Student: Which surface of the target, a dodecin domain-containing protein from Mesorhizobium alhagi, does this minibinder cover?

Target: MRWVHIFAPGRWGAGKQEDLMSVAKNTEITASGSTIEAAIGHGVDRATATLKNIKQVWVKEIVAKVDGGKISEYRVDMKITFVLDDA

Starting binder: PSEEEEIDAAADEILRFMDEIDRRGIDEPQELVIPLSGGRELIFRVAREGKRLRIELEAADGDSLTLTLPLSQRPYMRAFLRFLFREMRRRAQ

Structure prediction before any mutation:
Amino acid sequence: MRWVHIFAPGRWGAGKQEDLMSVAKNTEITASGSTIEAAIGHGVDRATATLKNIKQVWVKEIVAKVDGGKISEYRVDMKITFVLDDA
Amino acid sequence: PSEEEEIDAAADEILRFMDEIDRRGIDEPQELVIPLSGGRELIFRVAREGKRLRIELEAADGDSLTLTLPLSQRPYMRAFLRFLFREMRRRAQ
Repeated sequence: MRWVHIFAPGRWGAGKQEDLMSVAKNTEITASGSTIEAAIGHGVDRATATLKNIKQVWVKEIVAKVDGGKISEYRVDMKITFVLDDA
Repeated sequence: PSEEEEIDAAADEILRFMDEIDRRGIDEPQELVIPLSGGRELIFRVAREGKRLRIELEAADGDSLTLTLPLSQRPYMRAFLRFLFREMRRRAQ
């Protein structure tokens, strides 16, 4: 069993002073797929086709479509954040 | 081992880590180093923000991706982890 770093409090978001001047842009996307990861991937792929590397995906809602007593599709509403190099 | 098998093994380790955080009642941000093949490493970070979870993967070059999701969607964590690992892999190519 591999035992690596278990607990390292206070590390999240630290050291943001080295960022270049940045402007964040948010866009909202609804995408679907046969799995949750596929649905999110479709939304991210669509966003990165026109914008460069995303920094954050905020999952707003996941809804499952049920057909014949089984889940047939997931719909994911998400907000995607990009960091722009300049204003 | 295939790329998907490596991702699933990493996800298993992260899920055990998150279960331990829950068992201990830890509400402070936590991180875990995830070794990958070829001597590469990613840093996994997790924090609870009210009724949401925030997770992040960071590569050695400092590139990172954050995913924030409703706490009610915690049972789908493996799906979220698979997405993160695949996306970080794609960026590295």

Tutor: It covers a strand edge, the neighboring helix and a loop bearing target Trp12. The binder's fourth strand pairs with that edge, and its second helix rests on the target's helix. All structures and binding changes here are computed, with no measurement to confirm them.

Student: Any binding penalty from changing binder Thr66 to Val and Thr68 to Ile?

Tutor: Yes, a predicted penalty, so the parent sequence, our best so far, stays. These threonines make backbone hydrogen bonds with target Lys55, Val57 and Val59. Both replacements suit strands, yet the candidate has no reliable pose to show what changes.

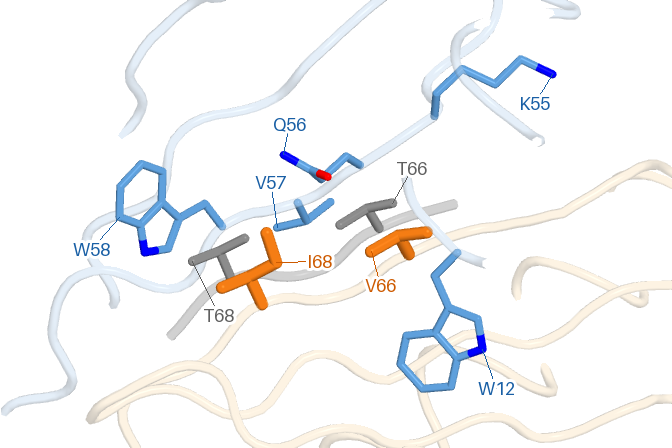
Thr66 to Val and Thr68 to Ile by target Gln56 and Trp58, with old side chains gray, new ones orange and target residues blue. Throughout, dashed lines are the polar contacts of just the one model drawn; the discussion ignores those that don't recur across predictions.

Student: Would Asp63 to Glu with Ala79 to Tyr disrupt binding?

Tutor: Yes, severely, in the prediction. Binder Ala79 sits against target Ile36 and Glu37. Tyrosine may crowd the helices, but its placement is uncertain and it isn't tested alone.

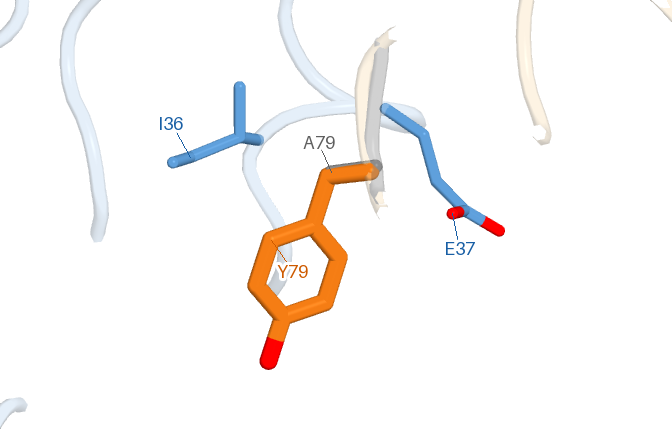
Ala79 to Tyr beside target Ile36 and Glu37.

Student: Stronger or weaker with Glu56 to Trp and Thr68 to Ala?

Tutor: Much weaker, as modelled. Binder Glu56 touches target Trp12, and binder Thr68 touches target Trp58. Without a trustworthy new pose, added bulk at one site and lost bulk at the other are both suspects.

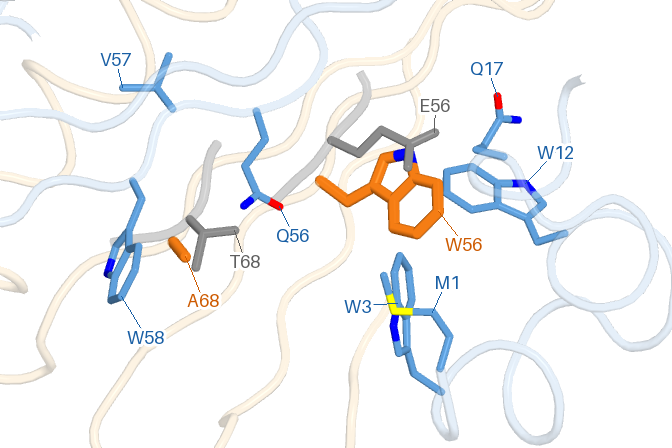
Glu56 to Trp and Thr68 to Ala with target Trp12 and Trp58.

Student: Any penalty from Glu31 to Leu and Leu65 to Phe?

Tutor: Yes, computed binding drops, and docking is uncertain. Binder Glu31 meets target Ala8, while binder Leu65 lies against target Ile54 and Lys55, where a rigid ring may fit less well.

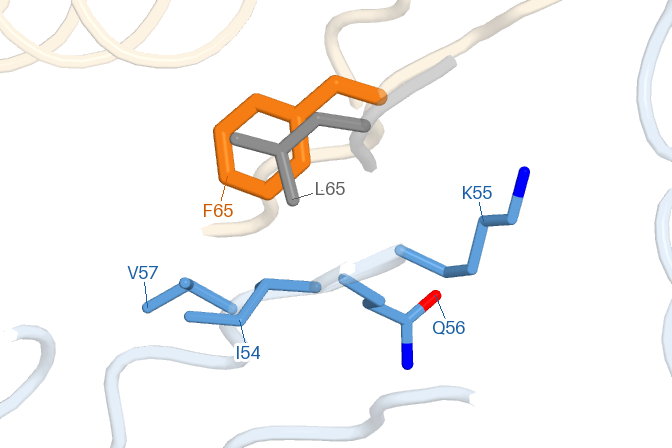
Leu65 to Phe near target Ile54 and Lys55.

Student: Would Glu20 to Pro with Phe83 to Lys disrupt binding?

Tutor: Yes, the predicted loss is large, with no convincing pose. Binder Phe83 covers target Ile40, Gly41 and Val44, a nonpolar patch ill suited to charge. Proline could also distort the binder's first helix.

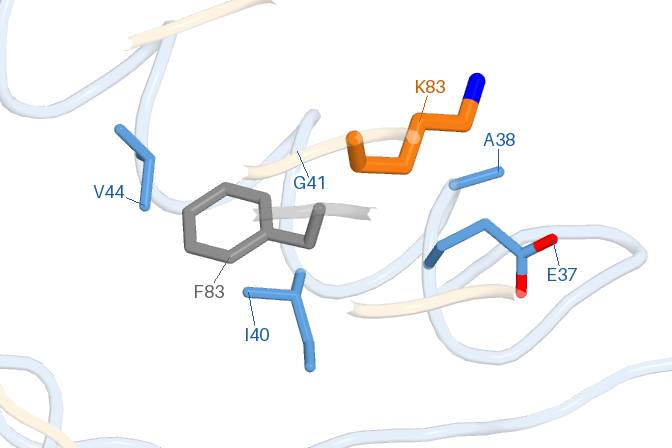
Phe83 to Lys, overlaid on the parent pose, by target Ile40, Gly41 and Val44.

Student: Stronger or weaker with Glu31 to Phe and Val46 to Glu?

Tutor: Neither; predictions are about equal, so the parent sequence stays. The binder shifts, and its Phe31 trades target Ala8 for Trp12, Gly13 and Ala14, bonding backbone to backbone with Gly13. Binder Glu46 makes no lasting contact. New contacts needn't bring a net gain.

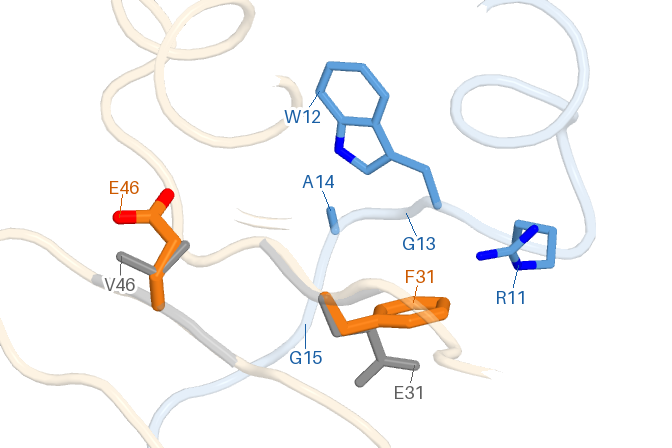
Glu31 to Phe and Val46 to Glu near target Trp12 and Gly13, with the old binder overlaid on the new pose.

Student: Any penalty from Pro29 to Met, Gln30 to Ile and Phe83 to Ile?

Tutor: Yes, a heavy one is predicted. The first two originally just graze the target around Ala8 and Pro9. Isoleucine may cover the target helix less well than binder Phe83, though no dependable pose confirms that.

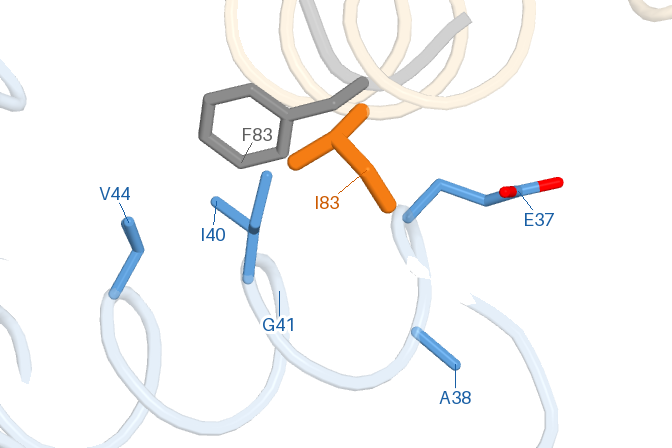
Phe83 to Ile, overlaid on the parent pose, by target Ile40 and Val44.

Student: Would Glu56 to Tyr with Asp63 to Gln disrupt binding?

Tutor: Yes, modelled binding suffers. The original acids sit by target Trp12 and Lys55, respectively. Extra bulk or lost charge could matter, but the new contacts are unresolved.

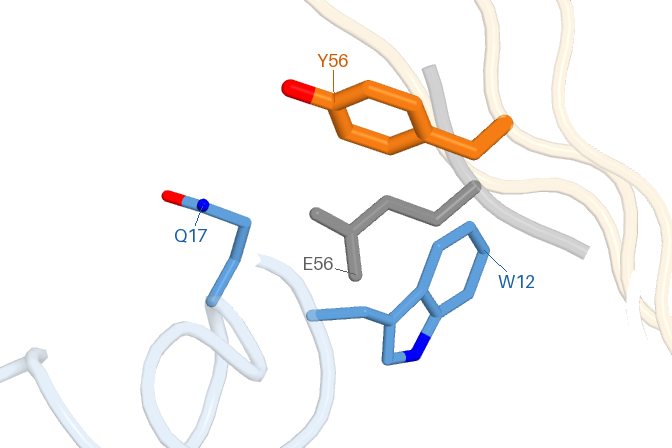
Glu56 to Tyr near target Trp12 and Gln17.

Student: Stronger or weaker with Glu31 to Lys and Arg52 to Lys?

Tutor: Weaker, by prediction, with no settled pose. Binder Arg52 lies on target Trp58 and hydrogen-bonds to the target's Val59 backbone. Lysine keeps the charge but lacks the flat guanidinium group that may serve both roles.

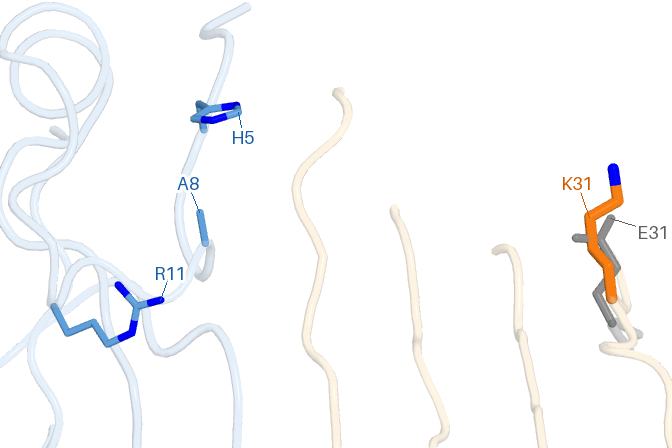
Glu31 to Lys near target His5, Ala8 and Arg11.

Student: Any penalty from Glu31 to Arg and Tyr76 to Val?

Tutor: Yes, one is expected. Binder Tyr76 reaches target Ile36, which valine might miss, while the charge reverses beside target Ala8. The pose is too doubtful to tell which matters.

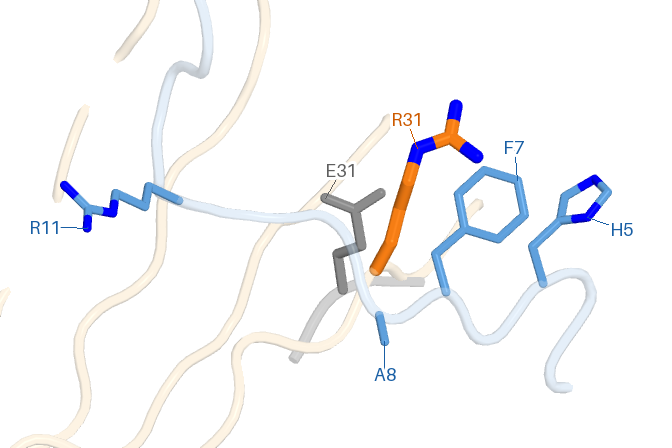
Glu31 to Arg near target His5, Ala8 and Arg11.

Student: Would Asp12 to Ala, Thr68 to Ser and Leu71 to Val disrupt binding?

Tutor: No, they enhance predicted binding, and this candidate becomes the parent sequence. Binder Ser68 keeps the backbone bonds to target Val57 and Val59 and the contact with Trp58. The other two make no steady target contact, while binder Phe83 now also touches target Glu37. These contacts don't clearly explain the gain.

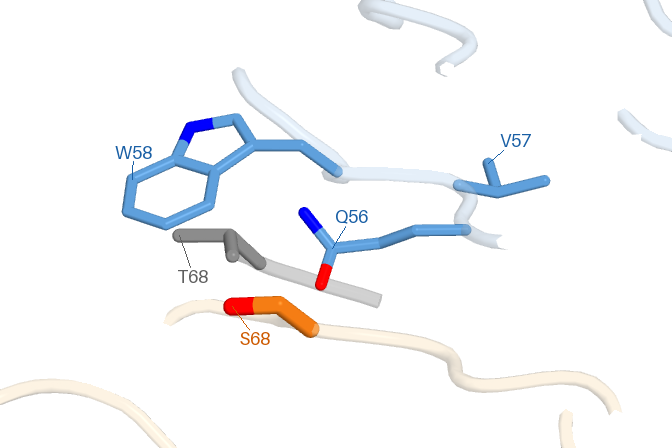
Thr68 to Ser beside target Val57 and Trp58.

Student: Stronger or weaker with Glu31 to Phe and Arg45 to Ala?

Tutor: Weaker, as computed. Binder Phe31 extends its reach from target Ile6 to Phe7, Ala8 and Trp12, and binder Ala45 still meets that tryptophan. However, binder Glu56 loses a hydrogen bond to it, and binder Phe83 leaves target Glu37 and Gly41, perhaps outweighing the gains.

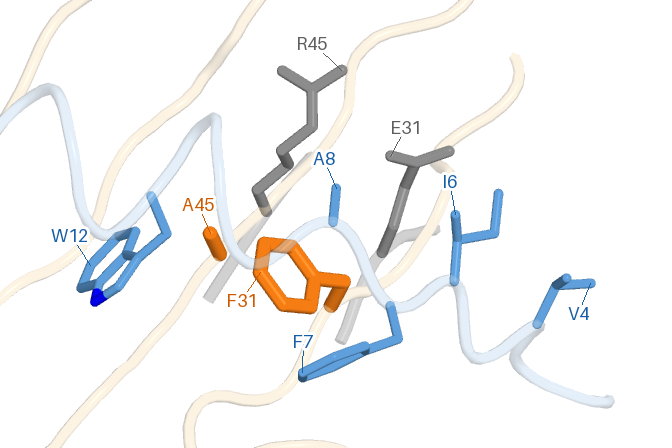
Glu31 to Phe and Arg45 to Ala with target Ile6, Phe7 and Trp12.

Student: Any penalty from Thr66 to Ala, Ser68 to Glu and Phe80 to Ile?

Tutor: None predicted, and no bonus either, so they aren't kept. Strand pairing survives, and binder Glu68 adds a hydrogen bond to target Trp58. That may offset lost packing: binder Phe80 lies against target Ile36, Ile40 and Ile62, whereas isoleucine only brushes the last two.

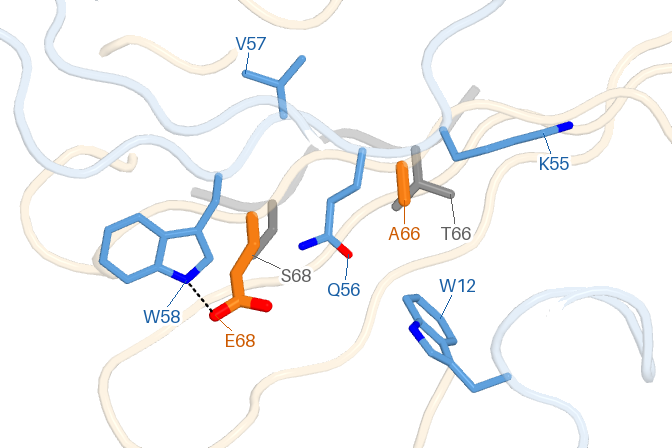
Thr66 to Ala and Ser68 to Glu along target Lys55 through Trp58.

Student: Would Glu56 to Gln with Phe80 to Arg disrupt binding?

Tutor: Yes, predicted binding falls sharply, leaving no credible pose. Glutamine is a mild change beside target Trp12. The likelier cause is arginine's charge among the target's isoleucines.

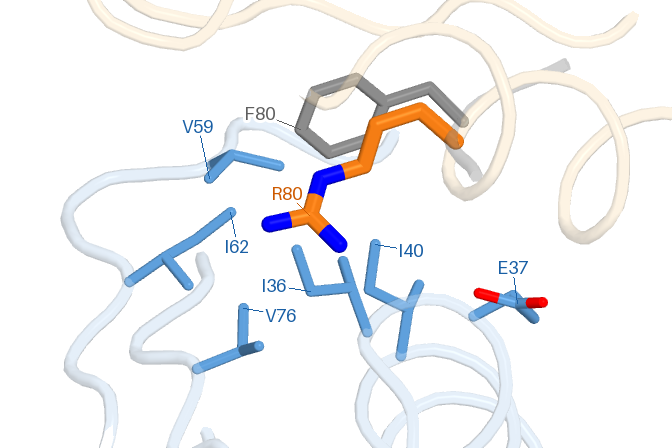
Phe80 to Arg, overlaid on the parent pose, among target Ile36, Ile40 and Ile62.

Student: Stronger or weaker with Glu28 to Pro and Glu56 to Gln?

Tutor: Stronger, as modelled, and both join the parent sequence. They lose their respective contacts with target Pro9 and Trp12, while binder Val33 gains target Val4. Proline might stiffen its loop, but the contacts leave the cause open. This does point to arginine as the previous candidate's problem.

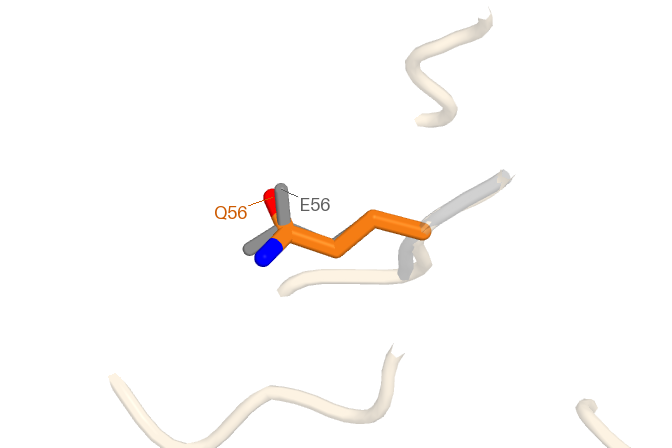
Glu56 to Gln, with the old binder overlaid on the new pose and no target residue near enough to draw.

Student: Any penalty from Arg52 to Leu and Gln73 to Phe?

Tutor: Yes, a large computed penalty, with uncertain placement. Leucine's side chain cannot replace arginine's hydrogen bond to target Val59, and phenylalanine may crowd target Ile62, which binder Gln73 touches.

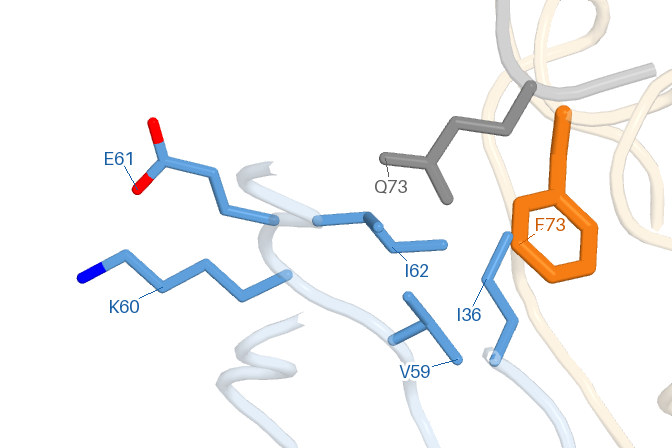
Gln73 to Phe, overlaid on the parent pose, near target Val59 and Ile62.

Student: Would Leu69 to Phe with Ala79 to Ser disrupt binding?

Tutor: No, they greatly enhance predicted binding, and both are kept. Binder Ser79 retains contact with target Ile36 and adds a hydrogen bond to target Glu37. Binder Phe69, like the leucine, only skims target Val59, while binder Tyr76 gains target Ile62. Serine's bond is a plausible cause, but neither substitution is isolated.

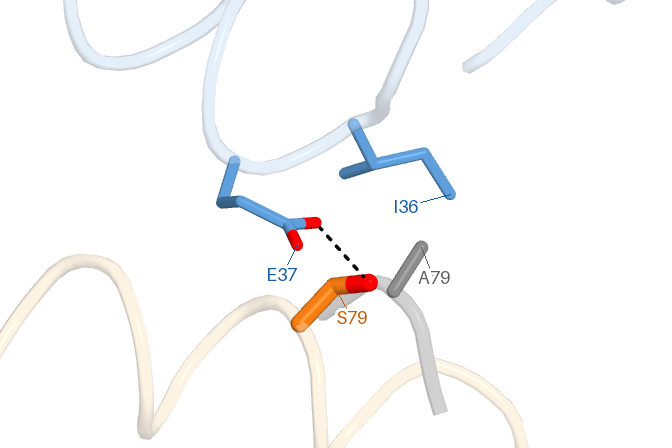
Ala79 to Ser beside target Ile36 and Glu37.

Student: Which candidate is best overall?

Tutor: That last one, predicted to bind far better than the start. It carries Asp12 to Ala, Glu28 to Pro, Glu56 to Gln, Thr68 to Ser, Leu69 to Phe, Leu71 to Val and Ala79 to Ser.

Final binder: PSEEEEIDAAAAEILRFMDEIDRRGIDPPQELVIPLSGGRELIFRVAREGKRLRIQLEAADGDSLTLSFPVSQRPYMRSFLRFLFREMRRRAQ

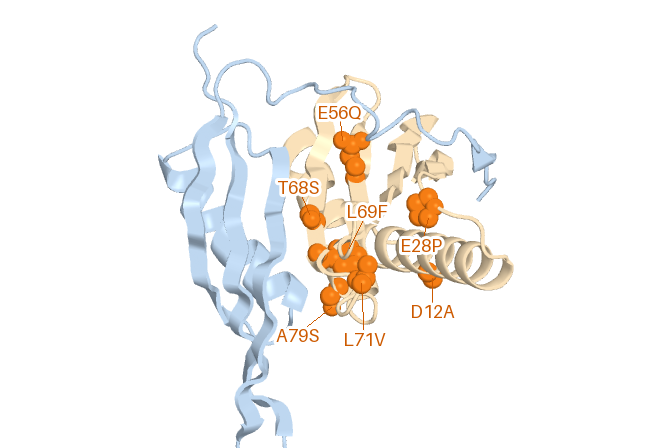
The final complex, with the target pale blue, the binder pale orange and substituted side chains as orange spheres.

Student: So what does this target want from a binder?

Tutor: The predictions favor backbone pairing from binder positions 66 and 68 to target Lys55, Val57 and Val59. Those side chains can vary, though valine and isoleucine together fare poorly. Alongside, they favor binder Leu65 against target Ile54, and binder Arg52 on target Trp58. In the final model, binder Arg45, Ala47, Arg54 and Gln56 surround target Trp12, with the glutamine now hydrogen-bonded to it.

On the binder's second helix, they favor a nonpolar residue at 80, phenylalanine at 83, and a small hydrogen-bonding serine at 79, which joins Arg82's salt bridge in engaging target Glu37. They discourage positive charge at binder 80 or 83, large rings at 56 or 79, and replacing Arg52, though each warning comes from substitutions made in combination.